Fitting a minibinder to a 3-keto-disaccharide hydrolase domain

How does a small protein grip a surface crowded with charged and polar groups, which water already solvates well? This site, on a 3-keto-disaccharide hydrolase domain-containing protein from the PVC group, spreads arginines, lysines, histidines and carboxylates among a few hydrophobic side chains. Every structure and outcome here is computed, and none is measured at the bench.

Target sequence: MIKPLLASVFLASSLFAADGPLLKDDFSNPKLESRRASRGEWRFADHTATCTQDDELYKKFKDHGPIIFYDLAYENATLRFSYKADAAVKALVFTANGTEGHVFRFLTSPKGTGIRAFPADDKDHKSISLGNESPTLTPGEWIPVVVTLKGSQATVKIGDFEKTYEHPSLARPKSNLSIGFSFGTVSVKDVVVESLAKE

Starting minibinder, 83 residues: MSDNDKKYTDERVKRDFFQYLEDAFFFQVKDESWKKLLKMNKLDLAEEFMKFYEEKKKKYGGKLTLEQAEELFFEFMDKKAKE

Computed backbone of the complex, before any changes:
């Protein structure tokens, strides 16, 4: 007779706890636990993260420029941010990572945007090209980015550009994401990761 | 700056080293001493690094900051490059 309804209470509590985004970073918190800003001096002001590449650090890190990492587990998700690059920037790089390496990347340069997948294997270490696209770096402008990862599909929106890519390896679980660049000065704002429902 | 003071778990150190290796392979790092490392198996290098890390982490009290972990990455890679 006296079976508690605790299971119903716990389920309701779980539903409310799961309603917000997986990550929201407006750069007002200098010690956000999931964030690691590295390989340069990142400054957080006016809801913006800004870094200028230090060429001695670039050399020390063997041709790796400044980077922000976010540690979080996700599957189907929409990942958003805006960036602004000065004229000296040569690459802006977004990467979705799993525990066993990269899963998805776009790299925007003055020559265009390359899209890549990274099939997991023990021996090959190869990435594959999913496309070479028109978006380039436009100095001095805030560029909105939306990456939607859903099953084997990635949809990339960079400013007005939008395209969907497909590869089975894109479905691998993710545990991290990063926004990096090489040379010049980059600012980042409005980082949001939102979960998407499974199919 | 405060992000660099965070301590790492062993699992995060392994993940971060492997991601670092993947970037080095992806960009074809041009440091001459490391060129032979780019021909080696990434998984084998990661396993060797974890053995090196386990031995070295004792001097850091069992956990590392980001800077300490990155110093160990470079120490290992430079040592391996000389073999």
């Amino acid at each position: 007779m006296i079976k508690p309804l605790l299971a119903s209470v716990f389920l309701a509590s779980s539903l409310f706890a799961a309603d917000g985004p997986l990550l929201k970073d407006d750069f007002s918190n200098p010690k956000l636990e999931s964030r690691r800003a590295s390989r340069g001096e990142w400054r957080f002001a006016d809801h913006t993260a800004t870094c200028t590449q230090d060429d001695e650090l670039y050399k020390k890190f063997k041709d790796h420029g400044p980077i922000i990492f976010y540690d979080l587990a996700y599957e189907n998700a929409t990942l958003r941010f805006s960036y602004k690059a000065d004229a000296a920037v040569k690459a802006l790089v977004f990467t979705a990572n799993g525990t066993e390496g990269h899963v998805f990347r776009f790299l925007t340069s003055p020559k265009g945007t390359g899209i890549r997948a990274f099939p997991a294997d023990d021996k090959d270490h190869k990435s594959i090209s999913l496309g070479n696209e028109s978006p380039t770096l436009t100095p001095g402008e805030w560029i909105p980015v939306v990456v939607t990862l859903k099953g084997s599909q990635a949809t990339v929106k960079i400013g007005d550009f939008e395209k969907t890519y497909e590869h089975p390896s894109l479905a691998r679980p993710k545990s991290n994401l990063s926004i990096g660049f090489s040379f010049g000065t980059v600012s980042v704002k409005d980082v949001v990761v939102e979960s998407l429902a499974k199919e | 700056m405060s992000d660099n003071d965070k301590k790492y778990t062993d699992e995060r150190v392994k993940r971060d080293f492997f991601q670092y290796l993947e970037d080095a392979f992806f960009f074809q790092v041009k440091d001459e001493s490391w060129k032979k490392l780019l021909k080696m198996n990434k998984l084998d290098l990661a396993e060797e690094f974890m053995k090196f890390y386990e031995e070295k982490k004792k001097k850091y009290g069992g956990k590392l900051t980001l800077e300490q972990a990155e110093e160990l990455f470079f120490e290992f890679m430079d040592k391996k490059a000389k073999e």

Each design is made from, and compared with, the best design so far, initially the starting minibinder. Substitutions are always in the binder and carry forward only where stated.

1. Problem: Does Asp23Tyr sacrifice binding strength? Solution: Yes, predicted strength falls sharply. On helix 1, Asp23 forms a salt bridge with target Arg105, hydrogen-bonds to target His102 and rests against target His64. Tyrosine leaves no reliable pose, perhaps because its long, neutral side chain fits this polar niche poorly.

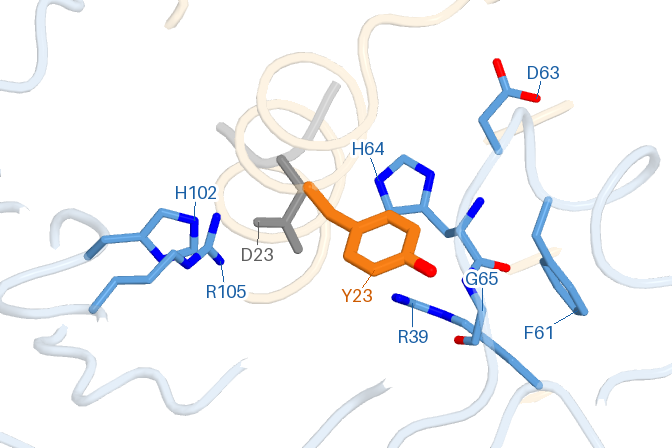
Asp23Tyr laid onto the earlier pose, with the old side chain gray, the new one orange, and target residues including His64, His102 and Arg105 blue. Dashes in these pictures mark polar contacts in a single prediction; the discussion ignores those that don't recur across predictions.

2. Problem: Is Asp3Trp a gain-of-affinity substitution? Solution: No, predicted affinity is essentially unchanged. This loop position gives up a salt bridge to target Arg35 and a hydrogen bond to the target's Ala37 backbone, while tryptophan lies against target Glu33 and Arg36. That packing may offset the polar losses.

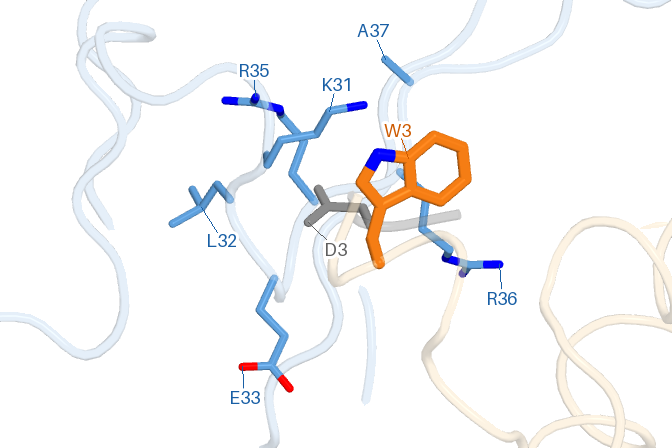
Asp3Trp near target Glu33, Arg35 and Arg36, with the old binder laid onto the new pose.

3. Problem: Say we put Glu22Tyr into the binder. Gain, loss, or no real change in binding? Solution: A predicted loss. Glu22, on helix 1, touches target His102 and hydrogen-bonds to its backbone. With tyrosine the binder's placement is uncertain, suggesting that a phenol is a poor replacement here.

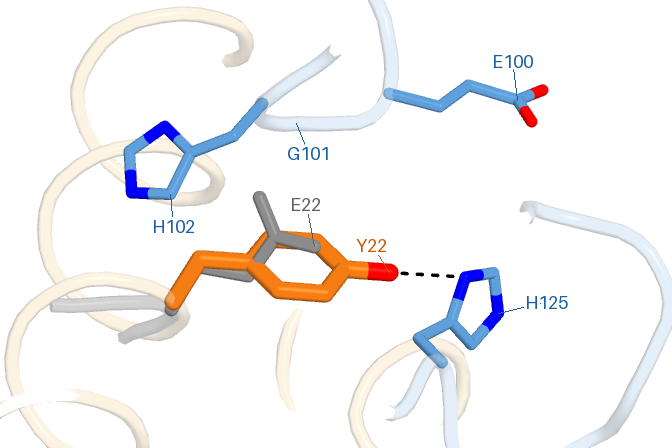
Glu22Tyr beside target Gly101, His102 and His125.

4. Problem: Does Val29Asp sacrifice binding strength? Solution: No, modelled strength is preserved. The loop valine leans on target Lys62, whereas aspartate finds no lasting partner despite its complementary charge. New contacts elsewhere, including binder Tyr20 with target Arg39, may compensate.

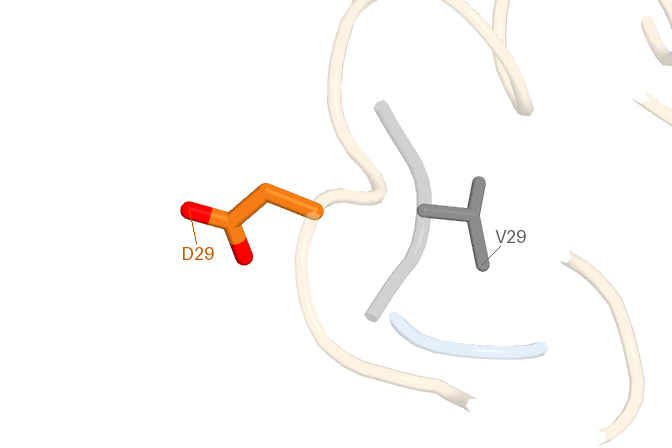
Val29Asp, with the old binder laid onto the new pose and no target residue close enough to draw.

5. Problem: Is Asn41Tyr a gain-of-affinity substitution? Solution: No, it reduces predicted affinity. The loop asparagine only grazes target Lys123, yet the tyrosine design cannot be placed with confidence. So faint a contact does not explain the loss.

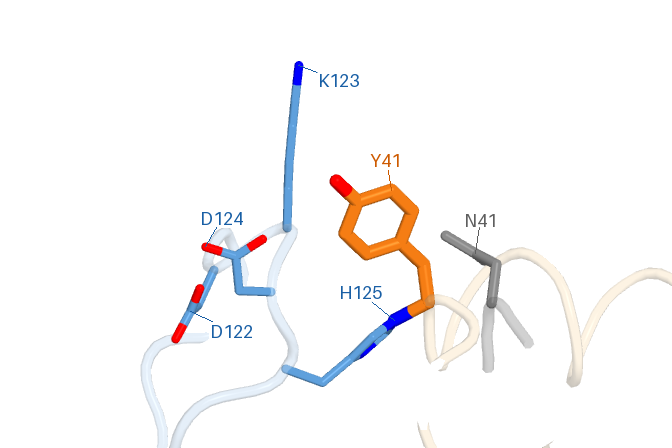
Asn41Tyr near target Asp122, Lys123 and His125.

6. Problem: Suppose the binder carries Lys30His. Gain, loss, or no real change? Solution: No real change in computed binding. Lys30 hydrogen-bonds through its loop backbone to target Asp63, which histidine merely brushes. That bond may be dispensable, or balanced by new packing such as binder Phe25 against target His125.

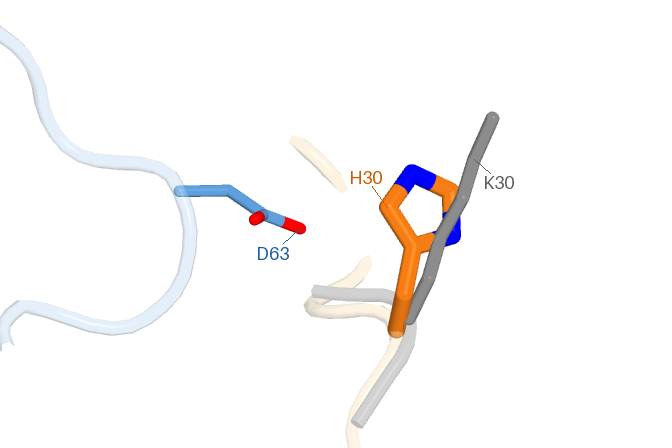
Lys30His beside target Asp63.

7. Problem: Does Phe26Val sacrifice binding strength? Solution: Yes, predicted strength drops. From helix 1, the Phe26 ring lies against target Arg105, Arg116 and Phe118, and both arginines and aromatic rings make good partners for an aromatic face. Valine yields no dependable pose, plausibly because it cannot span this patch.

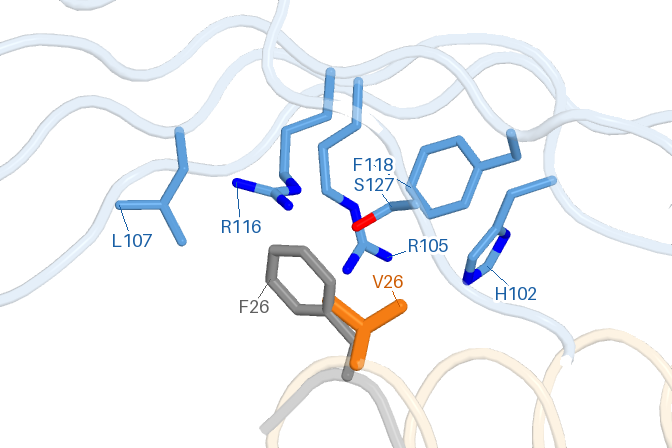
Phe26Val facing target Arg105, Arg116 and Phe118.

8. Problem: Is Glu22Phe a gain-of-affinity substitution? Solution: No, expected affinity stays about level. The hydrogen bond to the target's His102 backbone goes, but the ring meets target Gly101, His102 and His125, apparently a fair exchange. Tyrosine's trouble here may therefore come from its hydroxyl more than its ring.

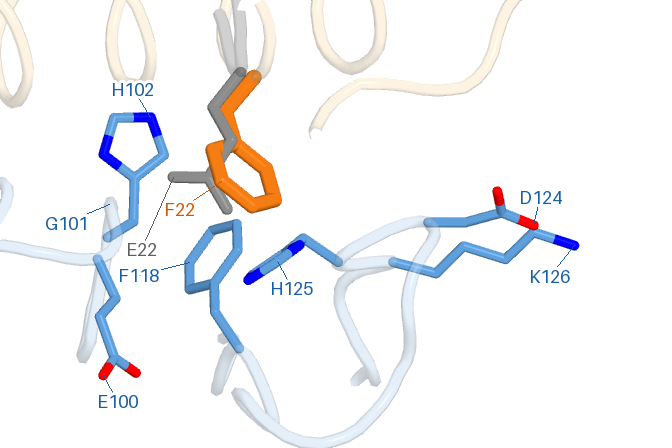
Glu22Phe among target Gly101, His102 and His125.

9. Problem: Say we combine Arg12Ser and Phe26Val. Gain, loss, or no real change? Solution: No real change in predicted binding. On helix 1, Ser12 loses a salt bridge to target Asp71 but also removes a positive charge near target Arg36. Val26 only skims target Ser127. Since Phe26Val alone does harm, Arg12Ser appears to compensate, possibly by easing repulsion, although its effect alone is untested.

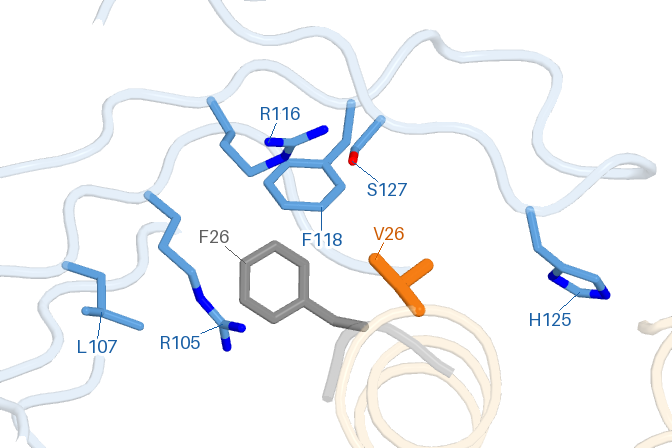
Phe26Val near target Arg116, Phe118 and Ser127.

10. Problem: Do Phe26Leu and Met40Ala together sacrifice binding strength? Solution: Yes, modelled strength declines, and no trustworthy pose emerges. Leucine lacks the flat ring that meets target Arg105, Arg116 and Phe118, while the binder's loop residue Met40 has no steady target contact to lose. The missing ring is a reasonable suspect, but the two effects cannot be separated.

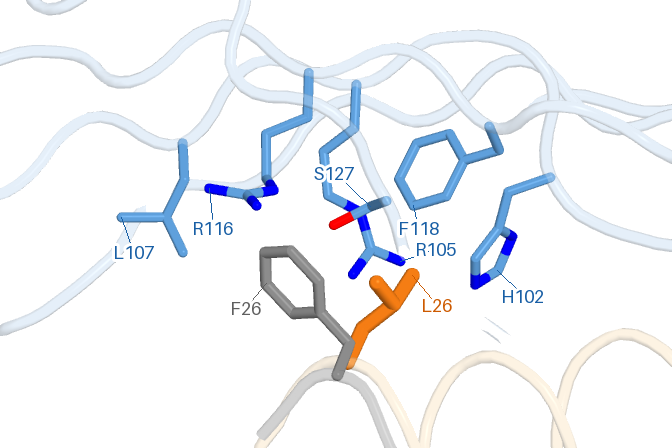
Phe26Leu opposite target Arg105, Leu107, Arg116 and Phe118.

11. Problem: Is Lys30Ser a gain-of-affinity substitution? Solution: No, computed affinity is about the same. Serine keeps the backbone hydrogen bond to target Asp63 and adds one from its side chain. The new bond may do little more than replace one to water.

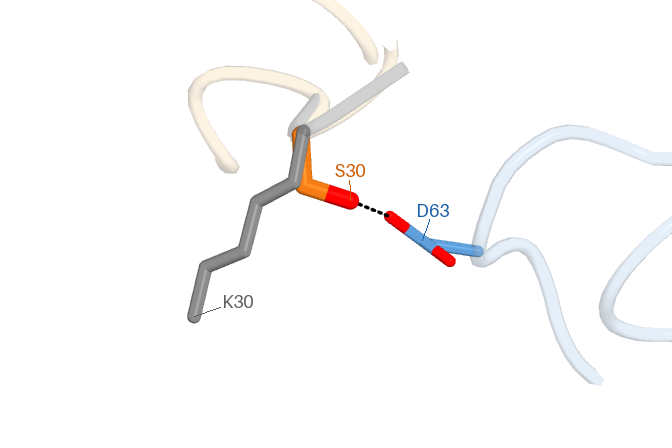
Lys30Ser next to target Asp63.

12. Problem: Say we introduce Tyr20Phe with Asp23Glu. Gain, loss, or no real change? Solution: A large predicted loss, with no settled pose. On helix 1, the ring that rests on target His64 loses its hydroxyl, and the carboxylate that engages target His102 and Arg105 gains a longer tether. Charge is conserved, so polar geometry probably matters, but either substitution could be responsible.

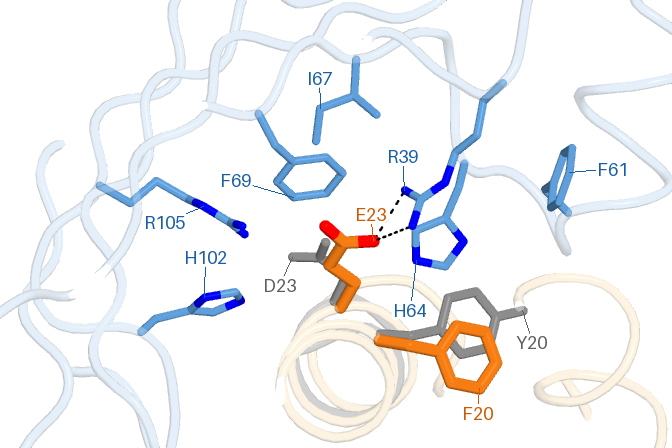
Tyr20Phe and Asp23Glu near target Phe61, His64, His102 and Arg105.

13. Problem: Does Glu22Asp sacrifice binding strength? Solution: No, predicted strength improves. Aspartate retains both the packing and the backbone hydrogen bond at target His102. Binder Phe25 and the binder's Met40 backbone now engage target His125, although some packing elsewhere lapses. The shorter side chain may draw this target loop closer. Glu22Asp carries forward in the new best design so far.

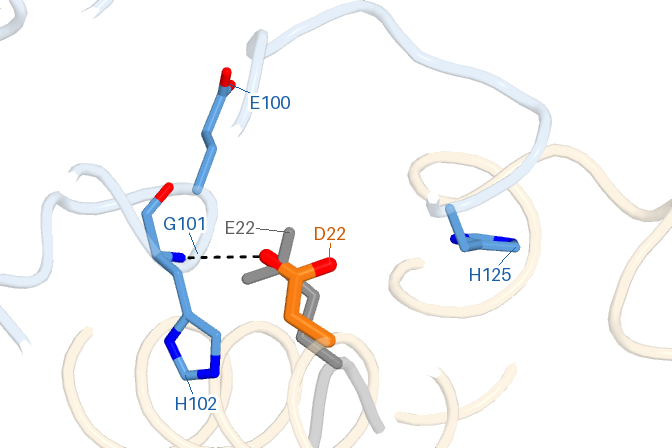
Glu22Asp beside target Gly101, His102 and His125.

14. Problem: Is Phe74Val a gain-of-affinity substitution? Solution: Yes, predicted affinity improves greatly. Both side chains reach from helix 4 to target Phe61 and Lys62, but with valine, binder Tyr20 gains hydrogen bonds with the target's Phe61 backbone and His64. The smaller residue may let the binder seat more closely. Phe74Val joins Glu22Asp in the best design so far.

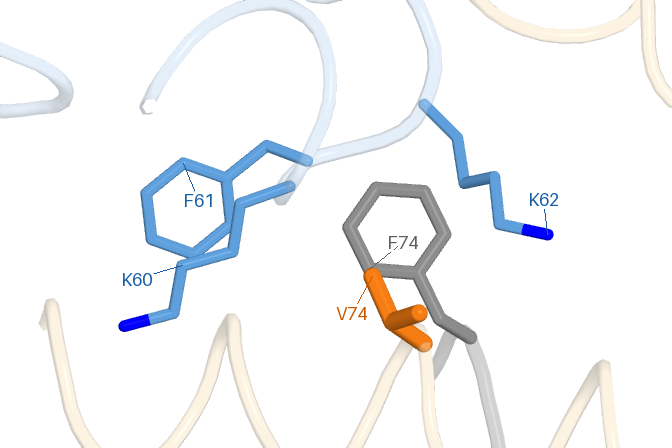
Phe74Val beside target Lys60, Phe61 and Lys62.

15. Problem: Suppose we add Phe26Glu and Trp34Asp. Gain, loss, or no real change? Solution: A large loss in modelled binding. Glu26 forms salt bridges with target Arg105 and Arg116 and still touches target Phe118, but no longer target Leu107. On helix 2, Asp34 loses tryptophan's contact with target Lys62. The new ion pairs seemingly cannot repay the lost aromatic packing, though neither substitution is isolated.

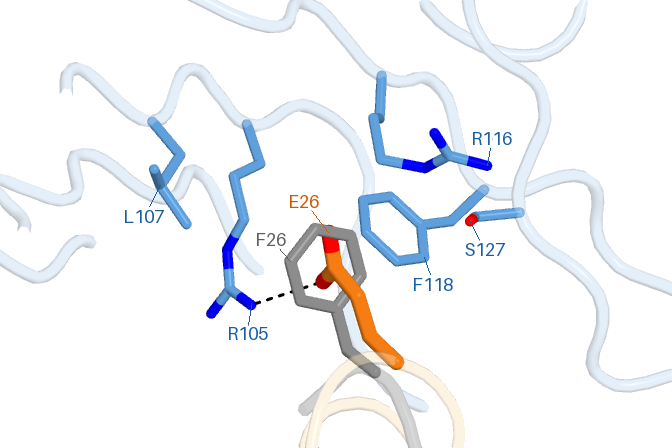
Phe26Glu facing target Arg105, Leu107, Arg116 and Phe118.

16. Problem: Do Glu70Val and Val74Tyr sacrifice binding strength? Solution: Yes, predicted strength is sacrificed. On helix 4, Glu70 hydrogen-bonds to target Ser38 and pairs with target Arg39, whereas valine offers only packing against target Phe61 and Lys62. Tyr74 keeps contact with target Lys62 but loses target Phe61. Lost polar bonds, renewed bulk, or both could be to blame.

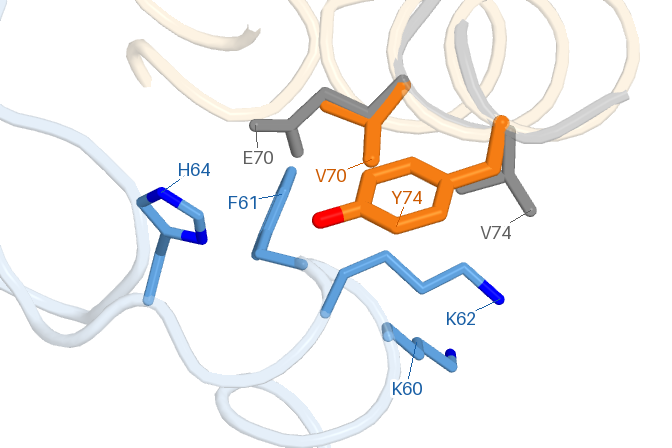
Glu70Val and Val74Tyr near target Phe61 and Lys62, with the old binder laid onto the new pose.

17. Problem: Is Asp23His a gain-of-affinity substitution? Solution: No, expected affinity hardly moves. Histidine replaces the salt bridge to target Arg105 with a hydrogen bond and trades the bond to target His102 for packing against target His64. In this background, a compact polar partner seems sufficient without a negative charge.

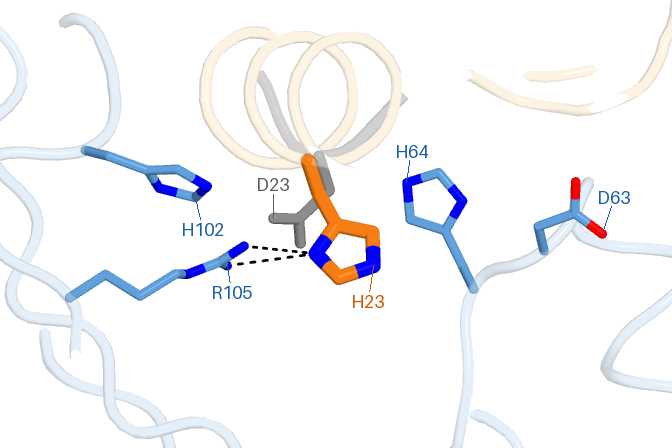
Asp23His among target His64, His102 and Arg105.

18. Problem: Say we make Arg15Gln and Phe25Val together. Gain, loss, or no real change? Solution: A predicted gain. Both lie on helix 1. Gln15 gives up a salt bridge to target Asp71, removes a like charge near target Arg36, stays against target Thr99 and hydrogen-bonds to target Ser175. Val25 keeps contact with target His125 but loses target Lys126. Less repulsion or less bulk may help, so the credit belongs to the pair, and both carry forward.

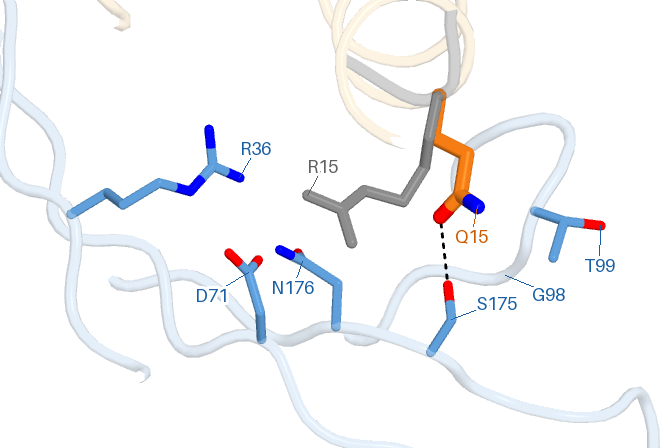
Arg15Gln near target Arg36, Asp71, Thr99 and Ser175.

The best design overall combines Arg15Gln, Glu22Asp, Phe25Val and Phe74Val. Its interface is modelled with confidence, and it is predicted to bind far better than the start.

Final sequence: MSDNDKKYTDERVKQDFFQYLDDAVFFQVKDESWKKLLKMNKLDLAEEFMKFYEEKKKKYGGKLTLEQAEELFVEFMDKKAKE

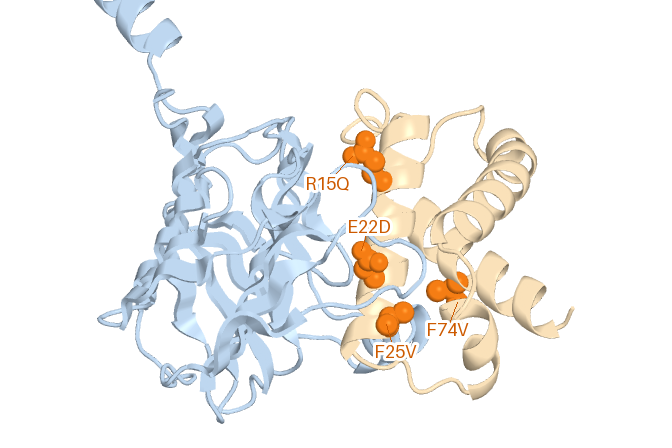
The final complex, with the target pale blue, the binder pale orange, and the Arg15Gln, Glu22Asp, Phe25Val and Phe74Val side chains as orange spheres.

The predictions favor an interface carried by binder helix 1 and supported by helix 4. On helix 1, they favor a short aspartate at position 22 for the target's His102 backbone, aspartate or histidine at 23 for target Arg105, and phenylalanine at 26 across target Arg105, Leu107, Arg116 and Phe118. Glutamine at 15 and valine at 25 are favored as a pair. On helix 4, a small hydrophobic valine at 74 suits target Phe61 and Lys62. Binder Tyr20, Trp34 and Glu70 look worth keeping, though the evidence comes only from paired substitutions, while binder loop positions 3, 29 and 30 tolerate the changes tried.

The predictions disfavor tyrosine at binder positions 22, 23 and 41, a bulky ring at 74 and, in most backgrounds tried, removing the ring at 26. They also caution against adding charge simply because an opposite charge is nearby: even on this polar surface, side-chain length and shape appear to matter as much.